# Nanobody variants against a DUF3846 domain-containing protein

The target is a DUF3846 domain-containing protein from Muribaculaceae.

Target sequence: MKLLPDKAYLIKENGEICQIKPGNGTDFVLEEVQWYVAGFIEVVRLNNQQIMIVDEEGKFNKGHNVFATAIADLNNAIRGNDYIAGDAVICPSAMFR

Starting nanobody, numbered sequentially along the chain: EVQLVESGGGLVQPGGSLTLSCAASGFTYLAIDFAWYRQAPGKKRELVAYIYRDGITNYMKSVKGRFTISRDNAKNSVYLQMNSLRAEDTAVYYCAAIDIRDWAAYWGQGTLVTVSS

Modelled complex:
């Protein structure tokens, strides 16, 4: 599956990728993204138009997300040997304010 | 078109060894990472090992020291050497390729590994 820049995706830690949409049709509300990542969120800026939303405490109790880590690393959004743990949301920044 | 074809699965006794292969085609070689996942019946799929395009590797705790992921860039292939196999390693093993430049993930059809007496 190829990720399109104007769409939102749930990238699961088991490698599954699902296209998702905001419940209201325009932007995700906080509890919606907290439900997807199963925790309190951290926003990782990927580029001028896209963000990644992750569990801020995911490294304590969740597994390595290979695809999300690869995307974040390619965009220099994480440093060194840092990684993304748990399920992650990628979306246009306009879909989460 | 991107294609991944796994091979090398089969029946093996506990303590035995098996090598899985994954032939990848349709990629530009650059910007591709590979991973092996596995799924036992009734269980969720789990990451086993991954290898970055520069050759750096990582493994889940239960397989570290027993399994080795490697790649042959000339053959566009990735391998999983599995040693000291246990019954809990029984699963369908899937090869995945991650094209990070195109933000794309691709999956093979899987190869069954059965570890039984």
């Amino acid at each position: 599956m190829k990720l399109l820049p104007d769409k939102a995706y749930l990238i699961k830690e088991n490698g599954e990728i699902c296209q998702i949409k905001p419940g209201n049709g325009t932007d995700f509300v906080l509890e919606e993204v907290q439900w997807y990542v199963a925790g309190f969120i951290e926003v990782v800026r990927l580029n001028n138009q896209q963000i990644m939303i992750v569990d801020e405490e995911g490294k304590f109790n969740k597994g390595h997300n290979v695809f999300a880590t690869a995307i974040a690393d390619l965009n220099n959004a994480i440093r060194g040997n840092d990684y993304i743990a748990g399920d992650a949301v990628i979306c246009p920044s306009a879909m989460f304010r | 078109e991107v294609q991944l074809v796994e091979s090398g699965g089969g029946l093996v006794q506990p303590g035995g060894s098996l090598t899985l292969s994954c032939a990848a085609s349709g990629f530009t070689y650059l910007a591709i990472d590979f991973a092996w996942y596995r799924q036992a019946p009734g269980k969720k799929r789990e990451l086993v090992a991954y290898i970055y395009r520069d050759g750096i590797t990582n493994y889940m705790k239960s397989v570290k020291g027993r399994f080795t992921i490697s790649r042959d860039n000339a053959k566009n292939s990735v391998y999983l050497q599995m040693n000291s196999l246990r019954a809990e390693d029984t699963a369908v093993y899937y090869c995945a390729a991650i094209d990070i430049r195109d933000w794309a993930a691709y999956w093979g059809q899987g190869t069954l590994v059965t570890v039984s007496s």

However plausible they look, the structures and binding effects described here are computed predictions, not measurements.

1. Y52→R, in the binder's CDR2, is predicted to improve binding. The tyrosine only grazes target T69, and the arginine only grazes target D73. A positive charge near that aspartate may help, though such light contact does not establish a cause. This variant becomes the running best.

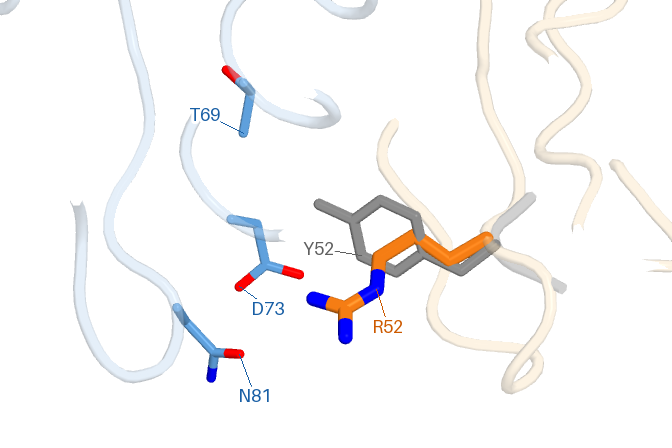
Y52→R with target T69, D73 and N81, showing the old side chain in gray, the new one in orange and target residues in blue. Throughout, dashed lines are the polar contacts of just the one model drawn; the description keeps to bonds found in a majority of the models.

2. Y50→V in CDR2, with W103→Y and A104→T in CDR3, ranks far lower than the running best. V50 still lies against target H64 and V66 but lacks the tyrosine's hydrogen bond to H64. Y103 gains a hydrogen bond to target N75, while losing the backbone bond to L3 and the packing on L46 and Q50. Position 104 shifts from target K2 to M1. New contacts from binder A35 and R52 evidently do not compensate, and this variant alone cannot apportion the loss. All three mutations are dropped.

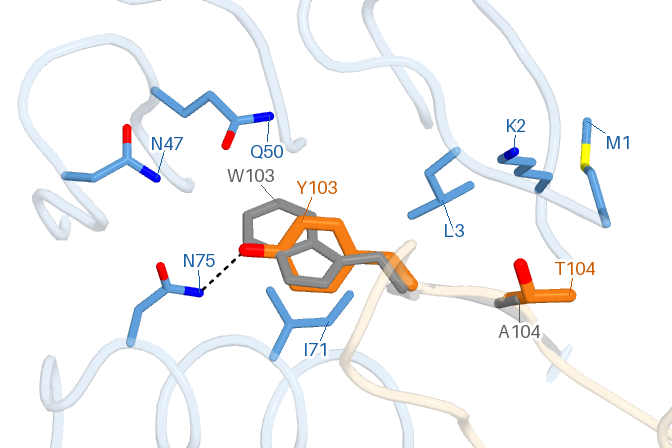
W103→Y and A104→T with target M1, K2, L3, Q50, I71 and N75.

3. I98→N in CDR3 is expected to reduce affinity. The isoleucine rests on both V66 and F67 in a target helix, whereas the asparagine keeps only F67. A polar amide is probably a poorer partner for this hydrophobic patch. Binder I100 picks up contact with target A70, but I98 stays.

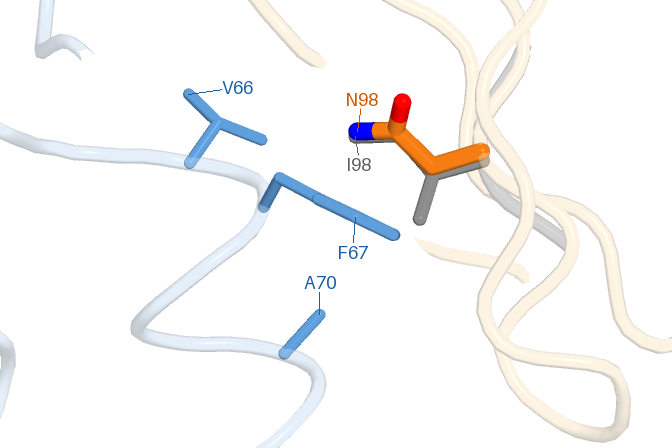
I98→N beside target V66, F67 and A70.

4. With W103→Y alone, the nanobody is predicted to bind worse. The tryptophan sits against target L3, L46, Q50 and I71. Tyrosine keeps L3, I71 and the backbone hydrogen bond to L3, trades L46 and Q50 for L74 and I90, and hydrogen-bonds to N75. Despite these new contacts, the broader indole ring seems to fit this largely hydrophobic site better, and W103 is retained.

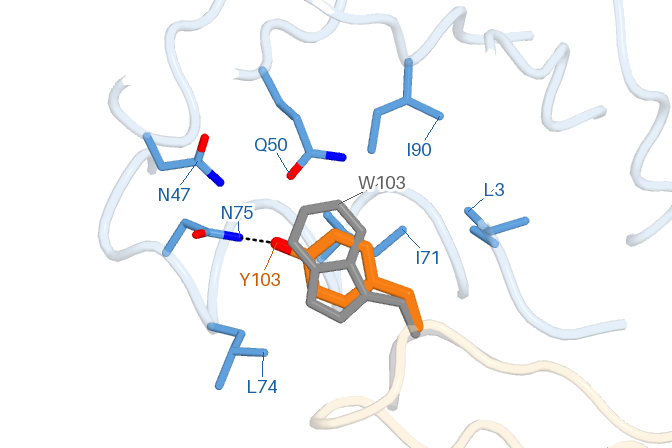
W103→Y among target L3, Q50, I71, L74, N75 and I90.

5. A104→T alone is far inferior by the score. Alanine packs against target K2, while threonine merely brushes M1 and K2. The effect spreads: binder W103 loses its backbone hydrogen bond to target L3, and binder I98 loses target V66. The branched side chain may keep CDR3 from settling against the target's N-terminus. The running best is unchanged.

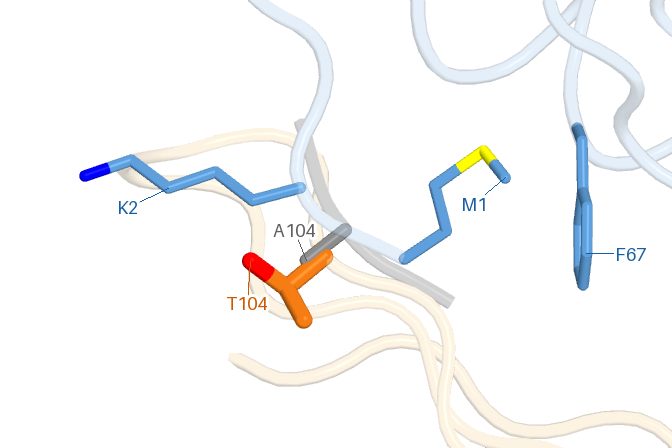
A104→T with target M1, K2 and F67.

6. The CDR3 combination I100→V, R101→M and D102→E ranks higher. V100 keeps the isoleucine's contact with target L74, and M101 joins it there, where the arginine had no stable partner. E102 still lies against target K2 and now forms a salt bridge with it, plausibly because glutamate reaches farther than aspartate. Both the hydrophobic contact and the charge pair could help, but no mutation is isolated. All three enter the running best.

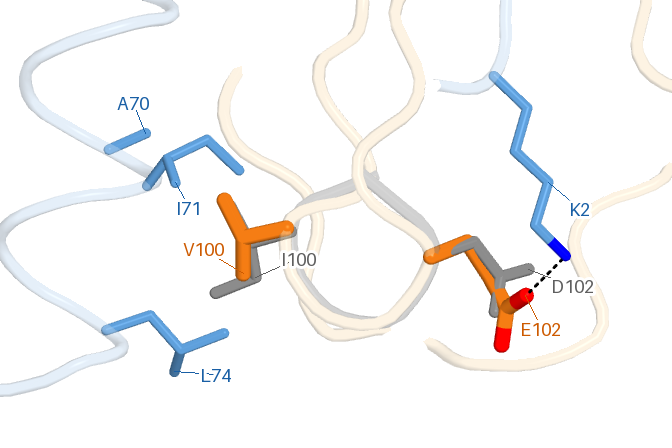
I100→V and D102→E with target K2, A70, I71 and L74.

7. W103→R is predicted to impair binding severely. Arginine preserves the backbone bond and packing with target L3 and hydrogen-bonds to Q50 and N75, but it gives up the packing against L46, Q50 and I71. Polar bonds from a flexible, charged side chain appear to be a poor substitute for a wide aromatic surface. The mutation is not kept.

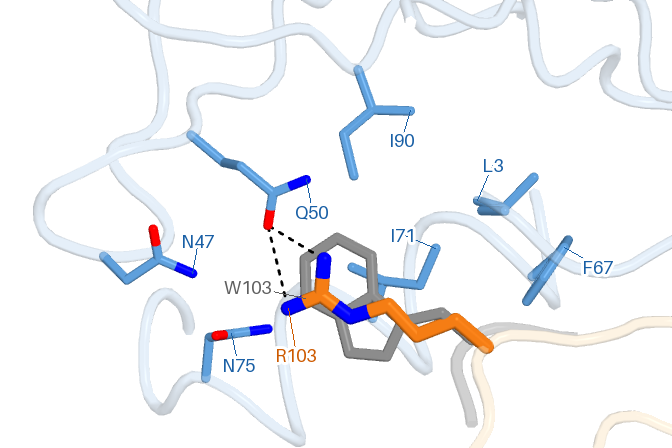
W103→R among target L3, Q50, I71 and N75.

8. W103→P ranks far below the running best. The model keeps backbone contact with target L3 and packing on L3 and I71, but L46 and Q50 are lost. Nearby, binder V100 leaves target L74, and the salt bridge from binder E102 to target K2 breaks. Proline probably both underfills the site and distorts the loop, so tryptophan remains.

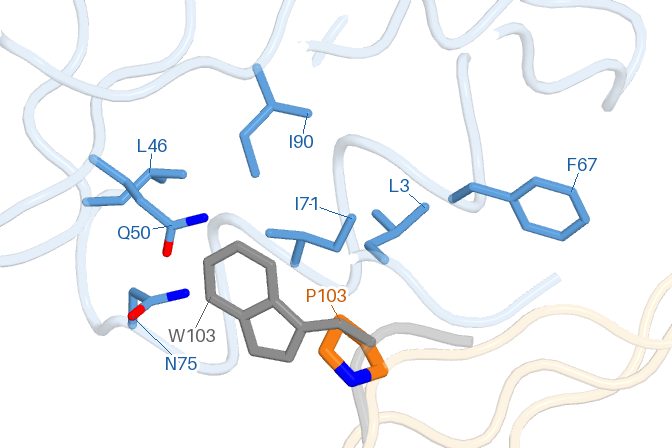
W103→P with target L3, L46, Q50 and I71.

9. V100→Y is expected to reduce affinity sharply. Valine and tyrosine both touch target L74, so the contacts do not explain the drop. One possibility is that a large aromatic ring is hard to accommodate between CDR3 and the target helix. V100 stays.

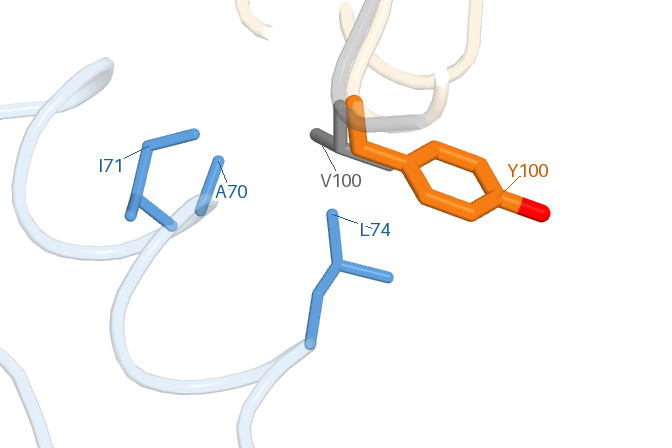
V100→Y beside target A70, I71 and L74.

10. A variant carrying V100→L, W103→F and A104→F is predicted to bind far worse. In the running best, these positions cover target L74, the site around L3 and I71, and K2, respectively. The variant cannot be placed reliably on the target, so its contacts are unknown. Shrinking the ring at 103 while enlarging the other two residues may spoil the loop's fit, even though all three remain hydrophobic. None is carried forward.

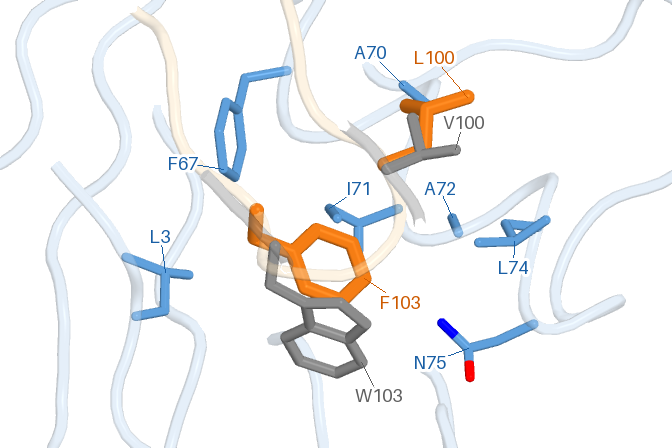
W103→F and V100→L, with the variant laid onto the earlier design's pose, near target L3, F67, I71 and L74.

11. A104→K ranks much lower. Lysine contacts target M1 as well as K2, and binder L47 and N58 gain contact with target H64, so lost packing is not the explanation. A positive charge beside K2 and the target's N-terminus may be unfavorable. Since neutral threonine also fares badly, limited room is the simpler inference for both. Alanine is retained.

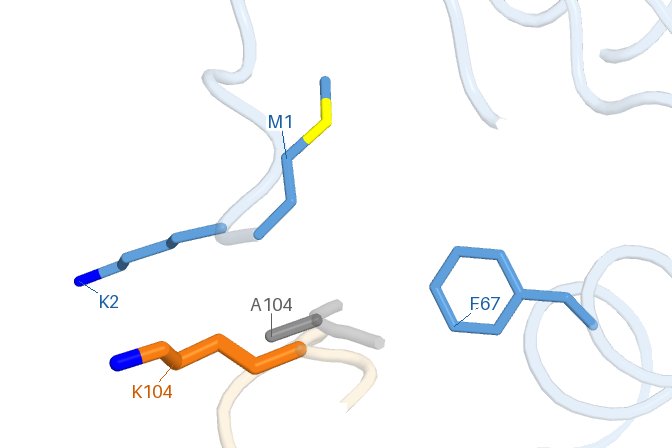
A104→K with target M1, K2 and F67.

12. R53→Y in CDR2, together with A104→Y and A105→V in CDR3, is greatly inferior by the score. Beforehand, R53 only skims target L74, A104 meets target K2, and A105 rests on target F67 while forming a backbone hydrogen bond to M1. No dependable binding arrangement emerges for the variant. Crowding at 104 would agree with the single mutations there, but the effects at 53 and 105 cannot be separated. The running best stands.

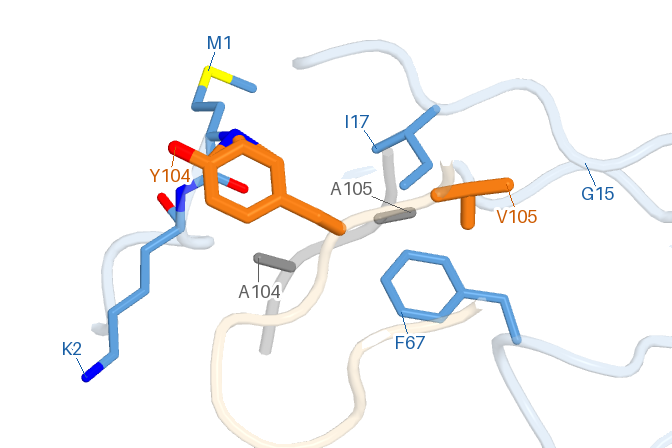
A105→V and A104→Y with target M1, K2, G15, I17 and F67.

13. For W103→S, predicted binding is far worse. Serine holds the backbone bond and contact with target L3 but cannot reach L46, Q50 or I71. As with arginine, keeping the main-chain pairing is not enough, which suggests that much of this position's value lies in the packing of the indole. The mutation is dropped.

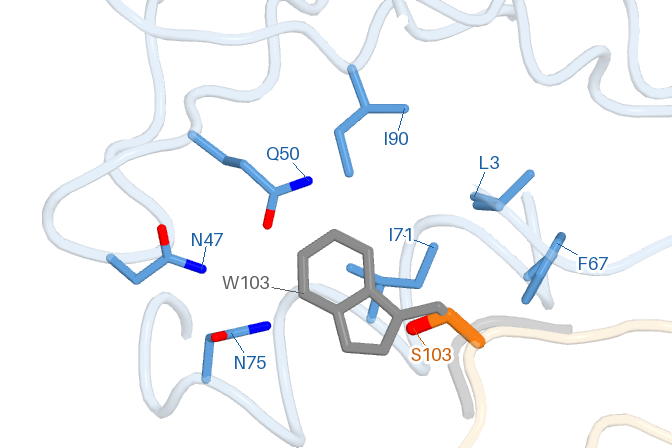
W103→S among target L3, Q50, F67 and I71.

14. Combining I98→G, V100→I and W103→P in CDR3 is predicted to impair binding heavily. The nanobody adopts a different pose, and these positions leave their partners around target L3, F67 and L74. G98 instead makes a backbone hydrogen bond to target W35, I100 meets target L10, and P103 lies against target E32, W35 and Y36. Removing the large hydrophobic side chains at 98 and 103 likely leaves too little to hold the original arrangement. The variant is set aside.

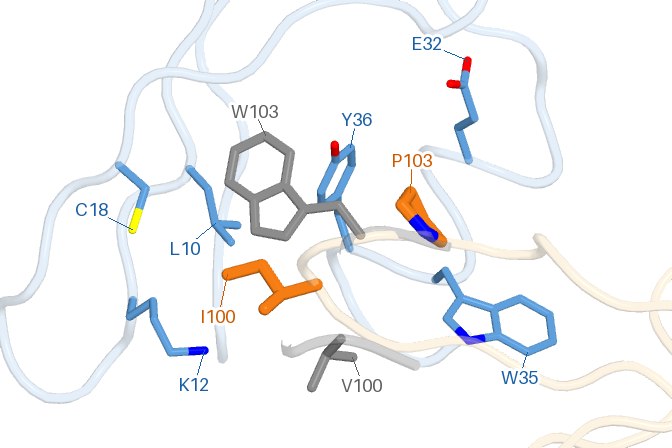
W103→P and V100→I, with the old binder laid onto the new pose, near target L10, E32, W35 and Y36.

15. D54→R in CDR2 is expected to enhance affinity. The aspartate has no lasting contact with the target, whereas arginine forms a salt bridge with target D73. Reversing the charge plausibly turns a repulsion into an attraction. Elsewhere, binder R52 gains a hydrogen bond to the backbone of target D82, and binder A35 and N58 gain contact with target V66 and H64, respectively, while binder I98 loses V66. R54 joins the running best.

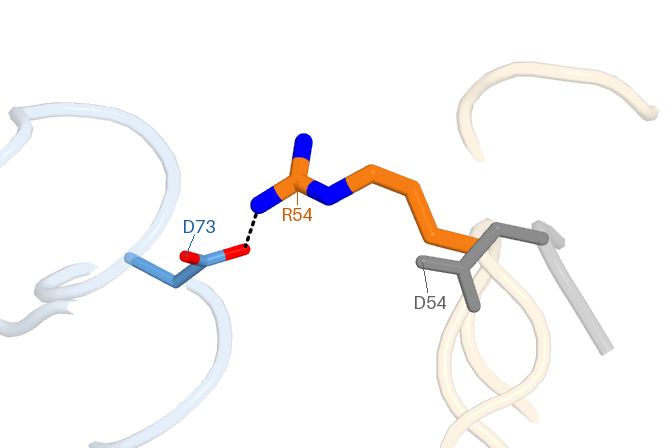
D54→R beside target D73.

16. D33→M in CDR1, Y50→F in CDR2 and V100→W in CDR3 together rank far lower. Where D33 hardly reaches target A70, M33 packs against V66, T69 and A70. F50 adds target T69 but loses the hydrogen bond to H64, and W100 stays on target L74. Binder A35 loses target V66, and framework residues Y37 and R45 both lose target N14. Bulk at 100 is a reasonable suspect given the tyrosine result, though the other mutations may contribute. None is kept.

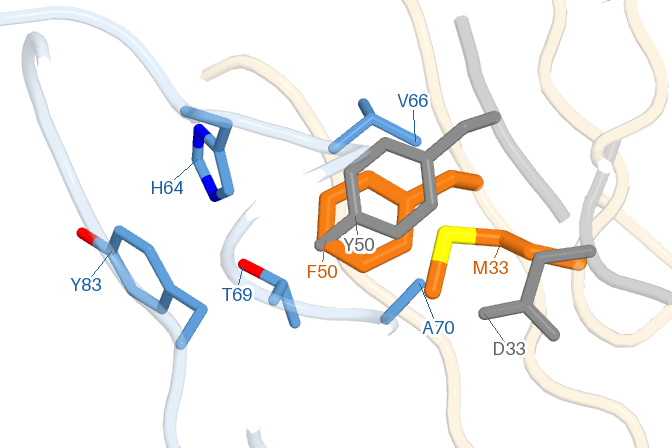
Y50→F and D33→M with target H64, V66, T69, A70 and Y83.

17. N58→D in CDR2 is inferior by the score. Asparagine packs against target H64, and aspartate makes only glancing contact. The two are similar in size, so the added negative charge or the loss of the amide's hydrogen-bond donor is the likelier cause. N58 remains.

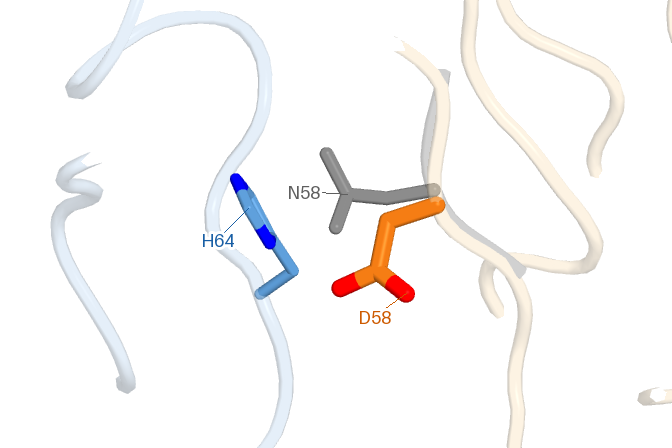
N58→D beside target H64.

18. N58→H leaves predicted binding about the same. Histidine keeps the packing on target H64 and adds a hydrogen bond to it, but the salt bridge between binder R54 and target D73 disappears. The gain and loss may offset each other. The running best keeps asparagine.

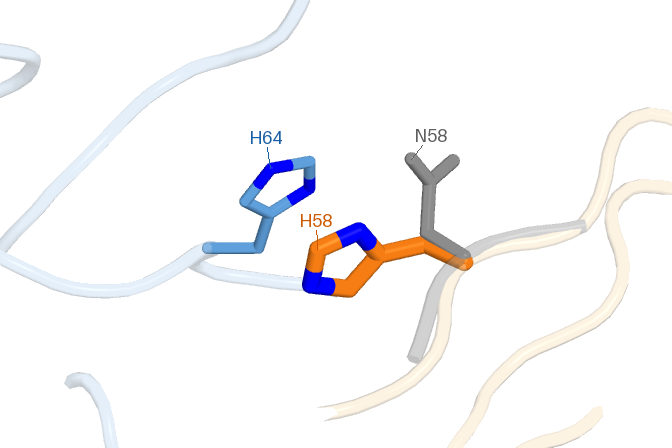
N58→H beside target H64.

19. R53→N in CDR2, with V100→P and E102→D in CDR3, ranks roughly level with the running best. R53 by now forms a salt bridge with target D73, which asparagine gives up, and the shorter D102 loses the salt bridge to target K2. P100, however, extends its packing from target L74 to A70 and I71. Binder I98 and W103 gain target V66 and I90, respectively, while binder R52 loses its bond to the backbone of target G80. Better hydrophobic packing may balance the lost polar contacts. These mutations are not carried forward.

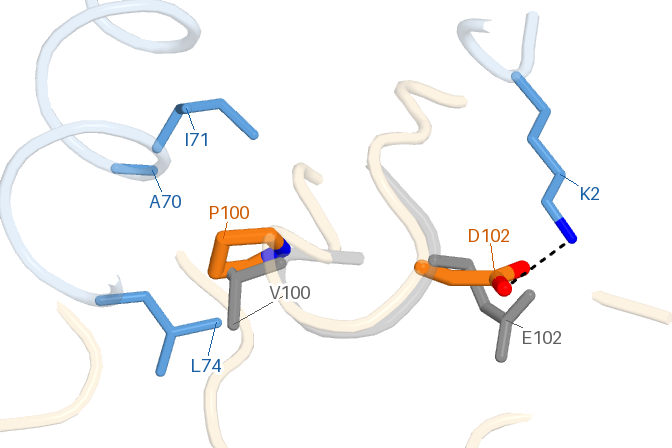
V100→P and E102→D with target K2, A70, I71 and L74.

The best design overall is variant 15, which carries Y52→R, D54→R, I100→V, R101→M and D102→E. It ranks far higher than the starting nanobody, and its interface is predicted with confidence.

Final sequence: EVQLVESGGGLVQPGGSLTLSCAASGFTYLAIDFAWYRQAPGKKRELVAYIRRRGITNYMKSVKGRFTISRDNAKNSVYLQMNSLRAEDTAVYYCAAIDVMEWAAYWGQGTLVTVSS

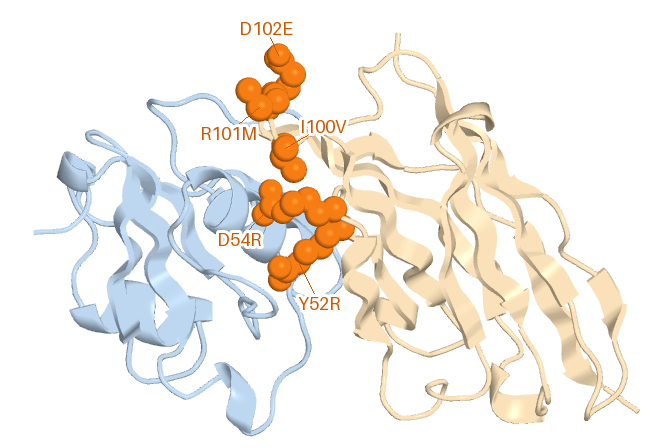
The whole final complex, with the target in pale blue, the binder in pale orange and the side chains that differ from the start as orange spheres.

Against this target, the predictions favor a CDR3 that pairs its backbone with the target's N-terminus, through binder W103 to target L3 and binder A105 to target M1. Position 103 does best with tryptophan, spread across target L3, L46, Q50 and I71. Tyrosine ranks lower there, and arginine, proline and serine far lower. Position 104 does best with alanine, as every variant with a larger residue falls steeply. Along the target helix, the models prefer hydrophobic isoleucine at binder 98 against F67 and a compact residue at binder 100 against L74, with proline tolerated in one combination. Binder E102 complements target K2, although its benefit appears only alongside V100 and M101.

In CDR2, the predictions favor positive charge. Binder R53 and R54 pair with target D73, and binder R52 hydrogen-bonds to the backbone of target G80 and D82. Target H64 is met by binder Y50 and by position 58, where asparagine or histidine ranks above aspartate. The framework completes the modelled interface, with binder Y37, R45 and W107 around target N14 and G15, and binder L47 on target H64 and V66. The changes to avoid are replacing W103, enlarging A104, placing a bulky aromatic at 100 or a polar residue at 98, and putting an acidic side chain at 54 or 58.